Mutating a minibinder against a Streptomycetaceae ATP/GTP-binding protein

Target, the ATP/GTP-binding protein: MGILPRFDGEKPKKSKTKHKRKVSVEAVARRAVEKLTLPKPVIRTSPDEDDVQVVGVPTWMWVQRSTWVPVTQTAEVPGLTVTATARPHRAVWSMGEGGAVTCTGPGTPYSGKFRPEEQSPDCGYTYRMSSLAEPGRKFAVSVQVGWDVEWHGGGRAGRVPGLVIAAERPIEVDEVQAVVVR

Starting minibinder, 92 residues: MEEERKSFGDLPTEPSLTPKERELAKEVMKVIYELRRQGKPLSELKKEFLKLEGWKVSEKETDEYRILTAEVEYEEGGKPGRFILEIYSPPR

A model of the two together, with the target as the first chain:
């Protein structure tokens, strides 16, 4: 039984230099996007949304401006900050009679400066039927607001597929008839 | 006696209205649209029609509807007529 040989003249290799794992710009961008809180749209109309609409009278609809504003968030890791911005760009309305009305902006608030028979310049609807036959005697009116998300940071930029946030409210539509008896 | 019924939305272009009836239709449209211009609720229509000379206002409620009726009697060419506005809303 002999003594095991040794390699006295060799030095062990030094361990490799460790690299920190790189956090991708896209991962930090996802974190910034996930922090976004998009406001629920507030439905407004003329005639007033808490009152009644009338068949044949132009309805103007709009989203309250405070819920139609850019939203921005950031996320960061050492050496990298990514900013994500969400912007509303489209409102798709269902007025309760089937079909959809697409508006590319929040709509124009009606005011007394407009002629009262005038259609909205950008987001309007005229009812053809009353809501009297509906459950609760009201149409379910909804708006779906589409949001575009863009981010930038670390010399990179990108977009996230459109987000949608929606609101719904009941709206009464009354009918007016003229009757002539001769 | 002859009765003719038209939706409010059709009144501006309705060819069967006589000149007097068209004048009354314009008066009704003016009342409704003025409330909108002022930002007042259309639920105030009863009050507005009660202000008009010659117009009678009544309300009736059934299981299916609440009906506000505003009407005026007129003469045209020596013949009598009645112009009636009916507003159908849900029962309260």
């Amino acid at each position: 039984m002999g003594i095991l040989p040794r390699f006295d003249g060799e030095k062990p290799k030094k361990s490799k230099t460790k690299h920190k794992r790189k956090v991708s710009v896209e991962a930090v961008a996802r974190r910034a996007v996930e922090k976004l809180t998009l406001p629920k749209p507030v439905i407004r109309t003329s005639p007033d949304e808490d009152d009644v609409q009338v068949v044949g009278v132009p309805t103007w609809m709009w989203v309250q401006r405070s819920t139609w504003v850019p939203v921005t968030q950031t996320a960061e890791v050492p050496g990298l900050t990514v900013t994500a911005t969400a912007r509303p760009h489209r409102a798709v309305w269902s007025m309760g009679e089937g079909g959809a009305v697409t508006c590319t902006g929040p709509g124009t608030p009606y005011s007394g400066k407009f002629r009262p028979e005038e259609q909205s310049p950008d987001c309007g609807y005229t009812y053809r039927m009353s809501s009297l036959a509906e459950p609760g005697r009201k149409f379910a009116v909804s708006v779906q607001v589409g949001w575009d998300v863009e981010w930038h940071g670390g010399g990179r930029a990108g977009r996230v597929p459109g987000l949608v946030i929606a609101a719904e409210r009941p709206i009464e539509v009354d009918e007016v008839q003229a009757v002539v008896v001769r | 006696m002859e009765e003719e019924r038209k939706s409010f939305g059709d009144l501006p272009t309705e060819p069967s209205l006589t000149p007097k009836e068209r004048e009354l239709a314009k008066e009704v449209m003016k009342v409704i649209y003025e409330l909108r211009r002022q930002g007042k609720p259309l639920s105030e229509l009863k009050k507005e029609f009660l202000k008009l000379e010659g117009w009678k206002v009544s309300e009736k409620e059934t299981d299916e509807y609440r009906i506000l009726t505003a009407e005026v009697e007129y003469e045209e060419g020596g013949k009598p007529g009645r112009f009636i506005l009916e507003i159908y809303s849900p029962p309260r």

The site centred on a valine-rich target strand, Glu175 to Val181, flanked by Asp174 and Arg182. The binder's first and fourth strands paired with it through backbone hydrogen bonds. The binder's first helix lay against target Ser46, Val57, Pro58, Tyr110 and Pro116, while its loops reached target Leu132, Arg137 and Glu172.

All structures and binding effects described here were predicted, not measured. Every mutation was in the binder, and each variant was made from the running best, initially the starting design.

1. Lys6→Arg/Arg82→Lys changed strand residues whose backbones bonded to target Ala178 and Val181, respectively. According to the prediction, this variant bound no differently from the starting design, which remained the running best. Both bonds persisted, as expected of swaps that preserved charge where the backbone made the contact.

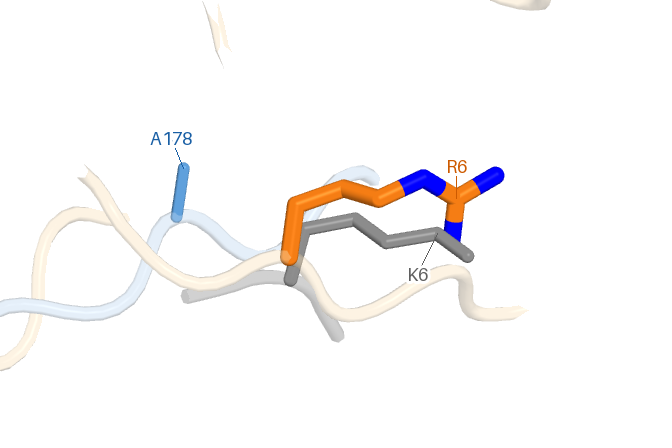
Lys6→Arg beside target Ala178, with the old side chain gray, the new one orange and the target blue. Throughout, dashed lines are the polar contacts of just the one model drawn; the discussion ignores those that don't recur across predictions.

2. Gly81→Glu/Arg82→Leu/Phe83→Val altered the fourth strand. Gly81 had grazed target Val181 and Arg182, Arg82 had paired with Val181, and Phe83 had rested against Ala178 and Val180. Predicted binding fell far below the running best, and the variant was dropped. Val83 no longer reached target Val180, and binder Glu2 and Glu4 lost their bonds to Arg182. Shrinking the ring may have left a hydrophobic gap, although the other mutations could also have contributed.

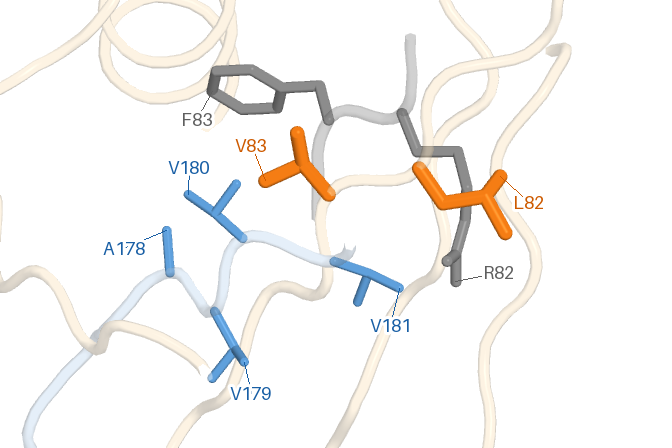
Arg82→Leu/Phe83→Val with target Ala178 through Val181.

3. Arg82→Ala/Ile84→Leu/Leu85→Phe replaced residues that met target Val181, Val179 and Val176, respectively. Set against the running best, its computed binding was indistinguishable, so it was not kept. The backbone bonds survived, and Phe85 still touched target Val176, though Leu84 lost the packing against Val179. This stretch apparently tolerated some reshaping of its hydrophobic side chains.

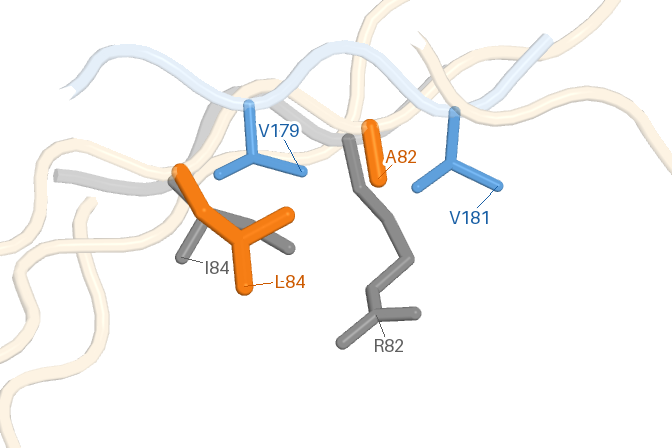
Ile84→Leu/Arg82→Ala with target Val179 and Val181.

4. Lys6→Val/Arg82→Gln/Pro90→Ala changed the backbone partners of target Ala178 and Val181, plus a loop proline lying against Leu132, Arg137 and Glu172. The modelled interface was plausibly more stable, and this became the running best. Ala90 left target Leu132, stayed against Arg137 and made a backbone hydrogen bond to Glu172, while binder Asp63 gained one to Arg137. Unlike proline, alanine has an amide hydrogen to donate, and valine suits strands. Either might have helped, but no mutation was tested alone.

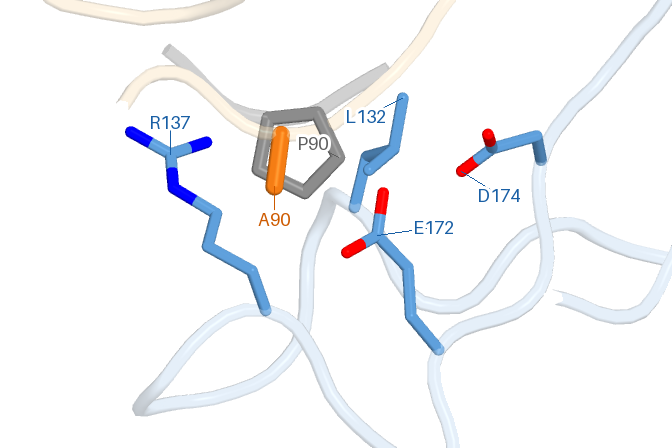
Pro90→Ala with target Leu132, Arg137, Glu172 and Asp174.

5. Ser7→Pro/Ile87→His replaced a first-strand serine that brushed target Val176 and Gln177, and a fourth-strand isoleucine that leaned on Val176. The pair was predicted to stabilize the complex and was carried forward. Pro7 remained peripheral, whereas His87 kept the Val176 contact and also lay against target Asp174, hydrogen-bonding to it. Binder Leu42 lost contact with target Pro47 and Val54. Histidine plausibly suited this boundary between hydrophobic and acidic surface, though proline's rigidity may also have mattered.

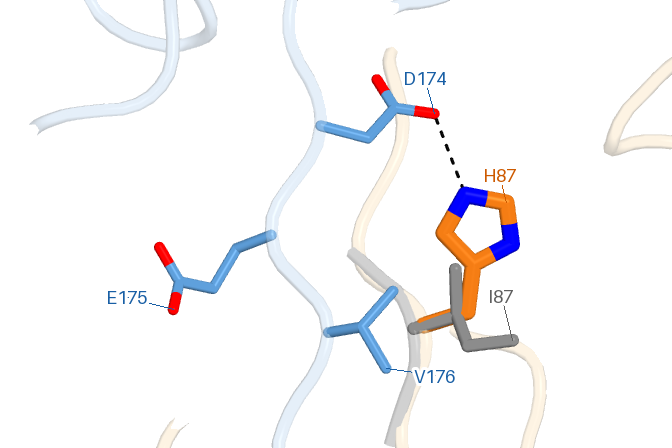
Ile87→His with target Asp174, Glu175 and Val176.

6. Leu11→Ile/Gln82→Met changed a loop residue touching target Ala178 and the strand partner of Val181. Introduced into the binder, these mutations conserved predicted affinity, and the running best stood. Both contacts remained, suggesting that an equally large hydrophobic group could serve at position 11 and that side-chain identity mattered little at 82.

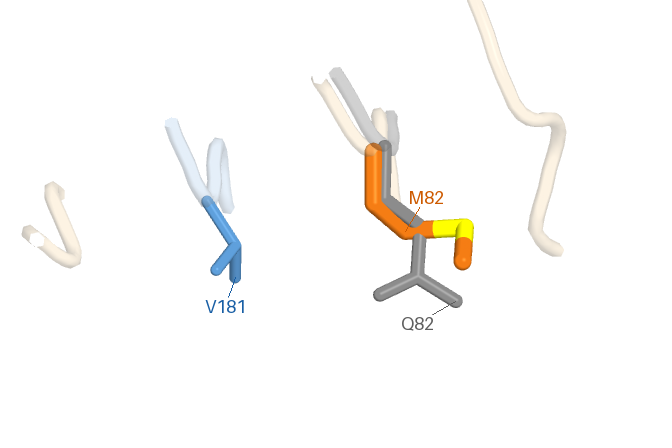
Gln82→Met with target Val181.

7. Arg5→Phe/Glu86→Gln altered strand residues that each touched target Val179 and hydrogen-bonded to Gln177, Glu86 through its backbone. The prediction had this variant binding no differently from the running best, which was retained. Phe5 kept the Val179 contact but lost the bond to target Gln177, while Gln86 added one. That exchange may have balanced out.

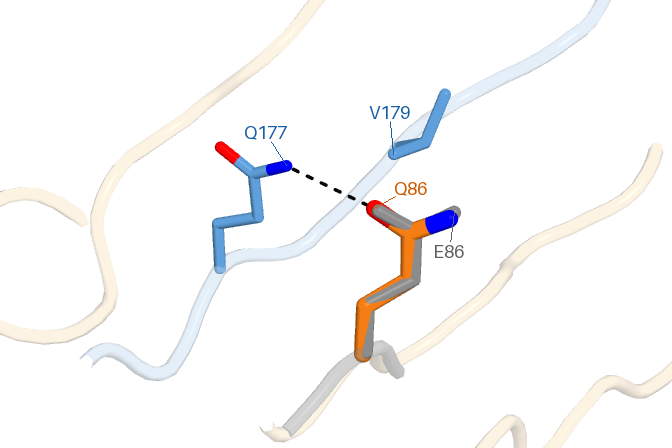
Glu86→Gln with target Gln177 and Val179.

8. Phe8→Ile/Tyr88→Phe changed a loop residue nestled against target Val57 and Val176, and the backbone partner of Glu175. Computed binding was flat against the running best, and neither mutation was kept. Ile8 held target Val176 but lost Val57, while Phe88 added packing against Glu175. Binder Tyr33 and Arg37 lost their respective contacts with target Val57 and Pro116. These losses were apparently minor or offset.

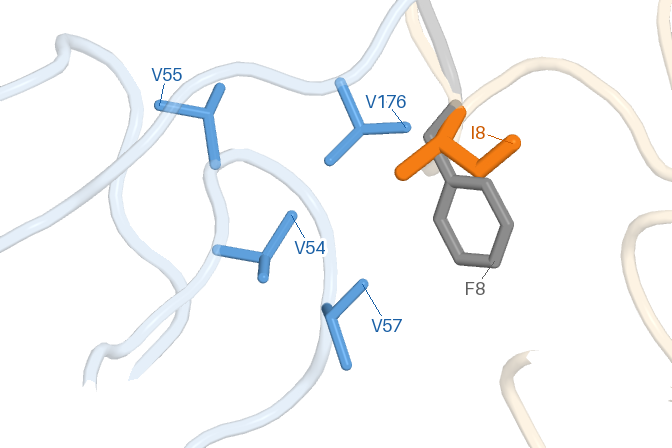
Phe8→Ile with target Val54, Val55, Val57 and Val176.

9. Glu4→Asp/Pro7→Leu/Glu64→Ile involved the first strand and a loop. Glu4 had paired with target Val180 and formed a salt bridge with Arg182, Pro7 had skimmed Val176 and Gln177, and Glu64 had made a backbone bond to Arg137. Compared with the running best, predicted binding was indistinguishable, and the variant was set aside. Asp4 preserved both interactions, Leu7 reached target Glu175, and Ile64 lost its bond. Small gains and losses may have cancelled.

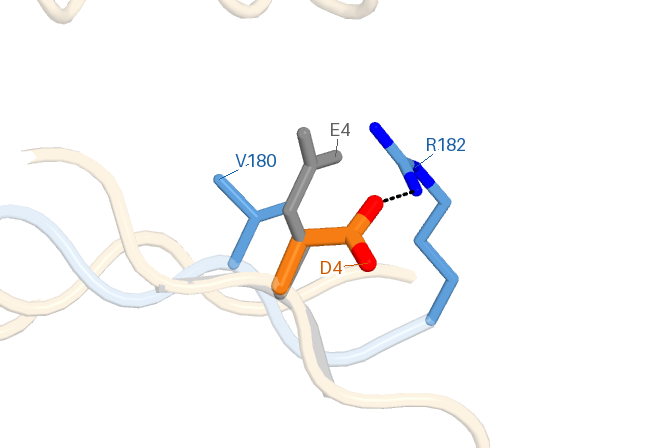
Glu4→Asp with target Val180 and Arg182.

10. Phe8→Tyr/His87→Arg changed the ring against target Val57 and Val176, and the histidine spanning Asp174 and Val176. The modelled interface was plausibly less stable, so the running best stayed. Tyr8 kept its contacts, and Arg87 formed a salt bridge with target Asp174 but no longer nestled against it. The binder helix lost the same contacts as in variant 8, where no net cost appeared. A poorer fit of arginine, or a hydroxyl among valines, therefore seemed a likelier cause.

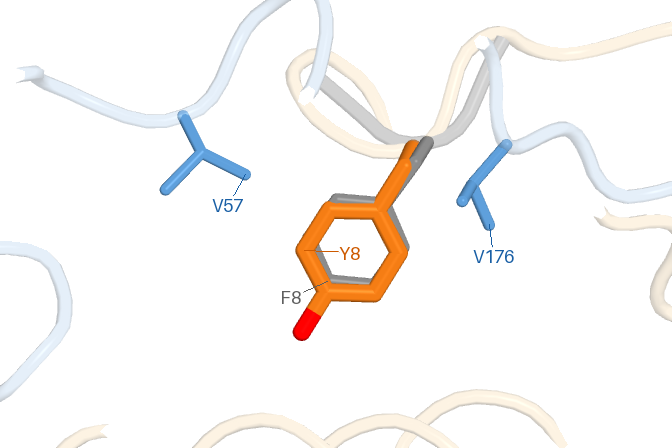
Phe8→Tyr with target Val57 and Val176.

11. Phe8→Val/Asp63→Phe replaced that same ring and a loop residue whose backbone bonded to target Arg137. The computed outcome left the complex's stability unchanged, and nothing was carried forward. Phe63 kept the bond, and Val8 held target Val176 but not Val57, with the same helix contacts lost again. Like isoleucine, a smaller nonpolar residue seemed sufficient at position 8.

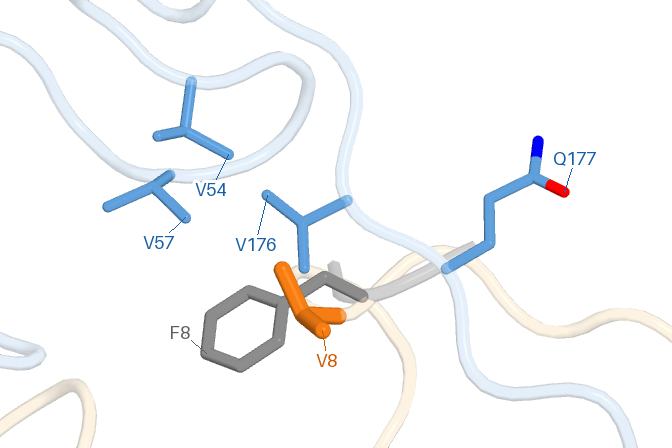
Phe8→Val with target Val54, Val57, Val176 and Gln177.

12. Glu4→Leu/Arg37→Ser removed a salt-bridge partner of target Arg182 and shortened a helix residue touching Gly112 and Pro116. Together they gave a predicted affinity that was conserved, leaving the running best in place. Leu4 still paired with target Val180, and Ser37 still met Pro116. Binder Glu2 took up a salt bridge with Arg182, perhaps compensating for the one lost.

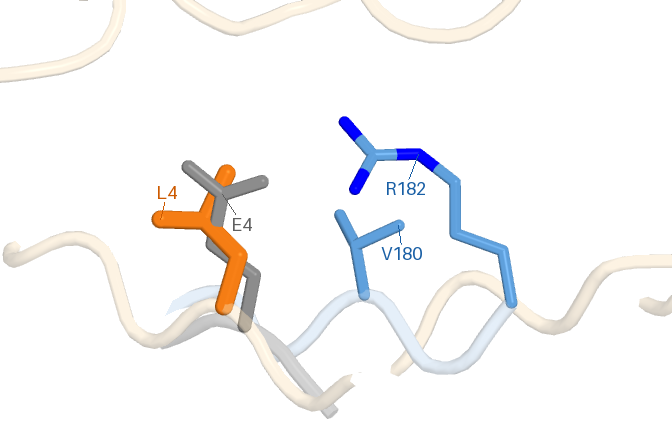
Glu4→Leu with target Val180 and Arg182.

13. Leu11→Gln/Phe83→Met changed hydrophobic residues that both touched target Ala178, with Phe83 also covering Val180. According to the prediction, the variant bound worse than the running best, and it was discarded. Both new side chains made only glancing contact, and binder Ile84 and Glu86 lost their packing against target Val179. As in variant 2, uncovering this hydrophobic surface was a likely cause, although neither variant isolated position 83.

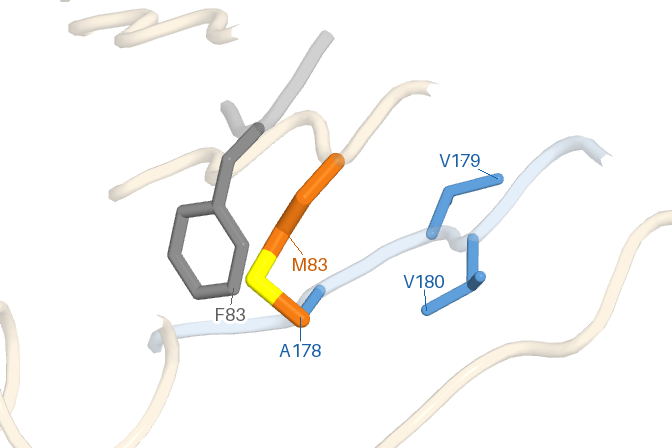
Phe83→Met with target Ala178, Val179 and Val180.

14. Glu21→Asp/Arg36→Lys/Glu64→Tyr altered the first helix and a loop. Glu21 had met target Val180 and Arg182, and Glu64 had bonded to Arg137. Arg36 had hydrogen-bonded to target Ser46, Pro58 and Pro116 while lying against Tyr110. Predicted binding was level with the running best, which stood. Asp21 and Tyr64 preserved their contacts, and Lys36 lost hydrogen bonding to Ser46 but still bonded to the proline backbones. Another long, positively charged donor apparently sufficed.

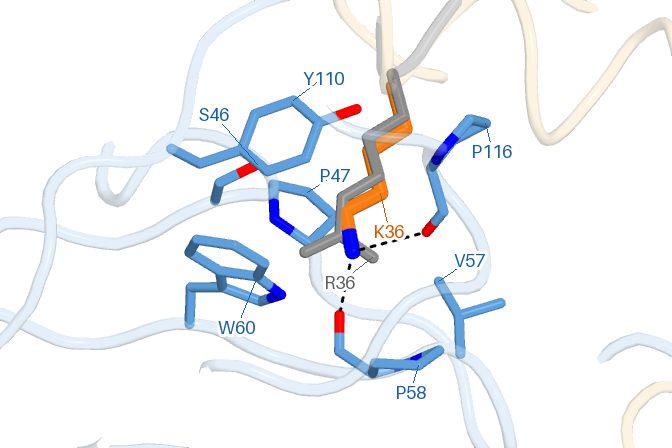
Arg36→Lys with target residues including Ser46, Pro58, Tyr110 and Pro116.

15. Val6→Ile/Glu86→Arg changed the backbone partners of target Ala178 and Gln177, with Glu86 also touching Val179. Set against the running best, the variant's computed binding was indistinguishable, and it was not adopted. Arg86 lost the Val179 contact, but both backbone bonds held, which may explain why even a charge reversal was tolerated.

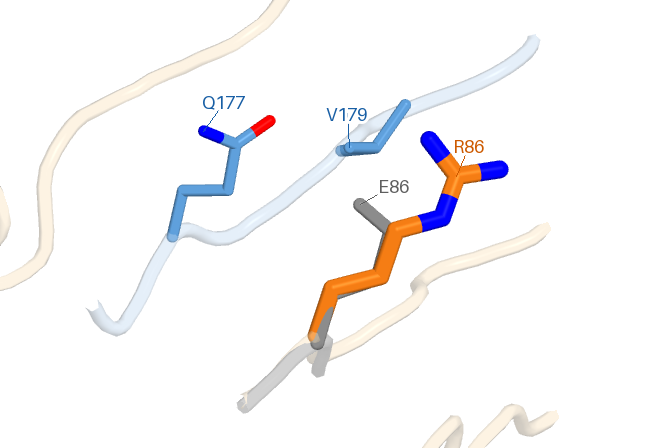
Glu86→Arg with target Gln177 and Val179.

The overall best was variant 5, carrying Lys6→Val/Ser7→Pro/Arg82→Gln/Ile87→His/Pro90→Ala. It was predicted to bind better than the starting design, with a confidently modelled interface.

Final sequence: MEEERVPFGDLPTEPSLTPKERELAKEVMKVIYELRRQGKPLSELKKEFLKLEGWKVSEKETDEYRILTAEVEYEEGGKPGQFILEHYSAPR

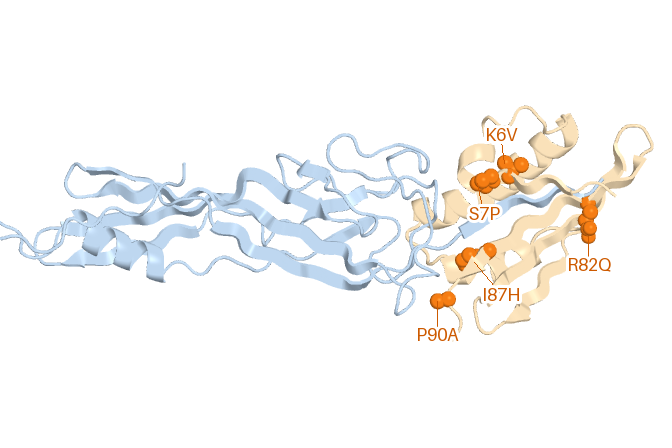
The final complex, with the target pale blue, the binder pale orange and side chains that differ from the start as orange spheres.

The predictions favored a binder that paired with target Glu175 to Arg182 through the backbones of positions 2, 4, 6 and 8 on one side and 82, 84, 86 and 88 on the other. Many of these positions tolerated new side chains. Hydrophobic cover seemed more demanding, with phenylalanine favored at 83, leucine or isoleucine at 11, and nonpolar residues at 8 and 85 against target Val176.

Around that core, the predictions favored binder His87 beside target Asp174 and Ala90 beside Glu172, though each arrived with other mutations. They accepted arginine or lysine at 36, and the best design kept acidic side chains near target Arg182. They disfavored combinations that replaced Phe83 while putting glutamate at 81 or glutamine at 11, as well as tyrosine at 8 together with arginine at 87.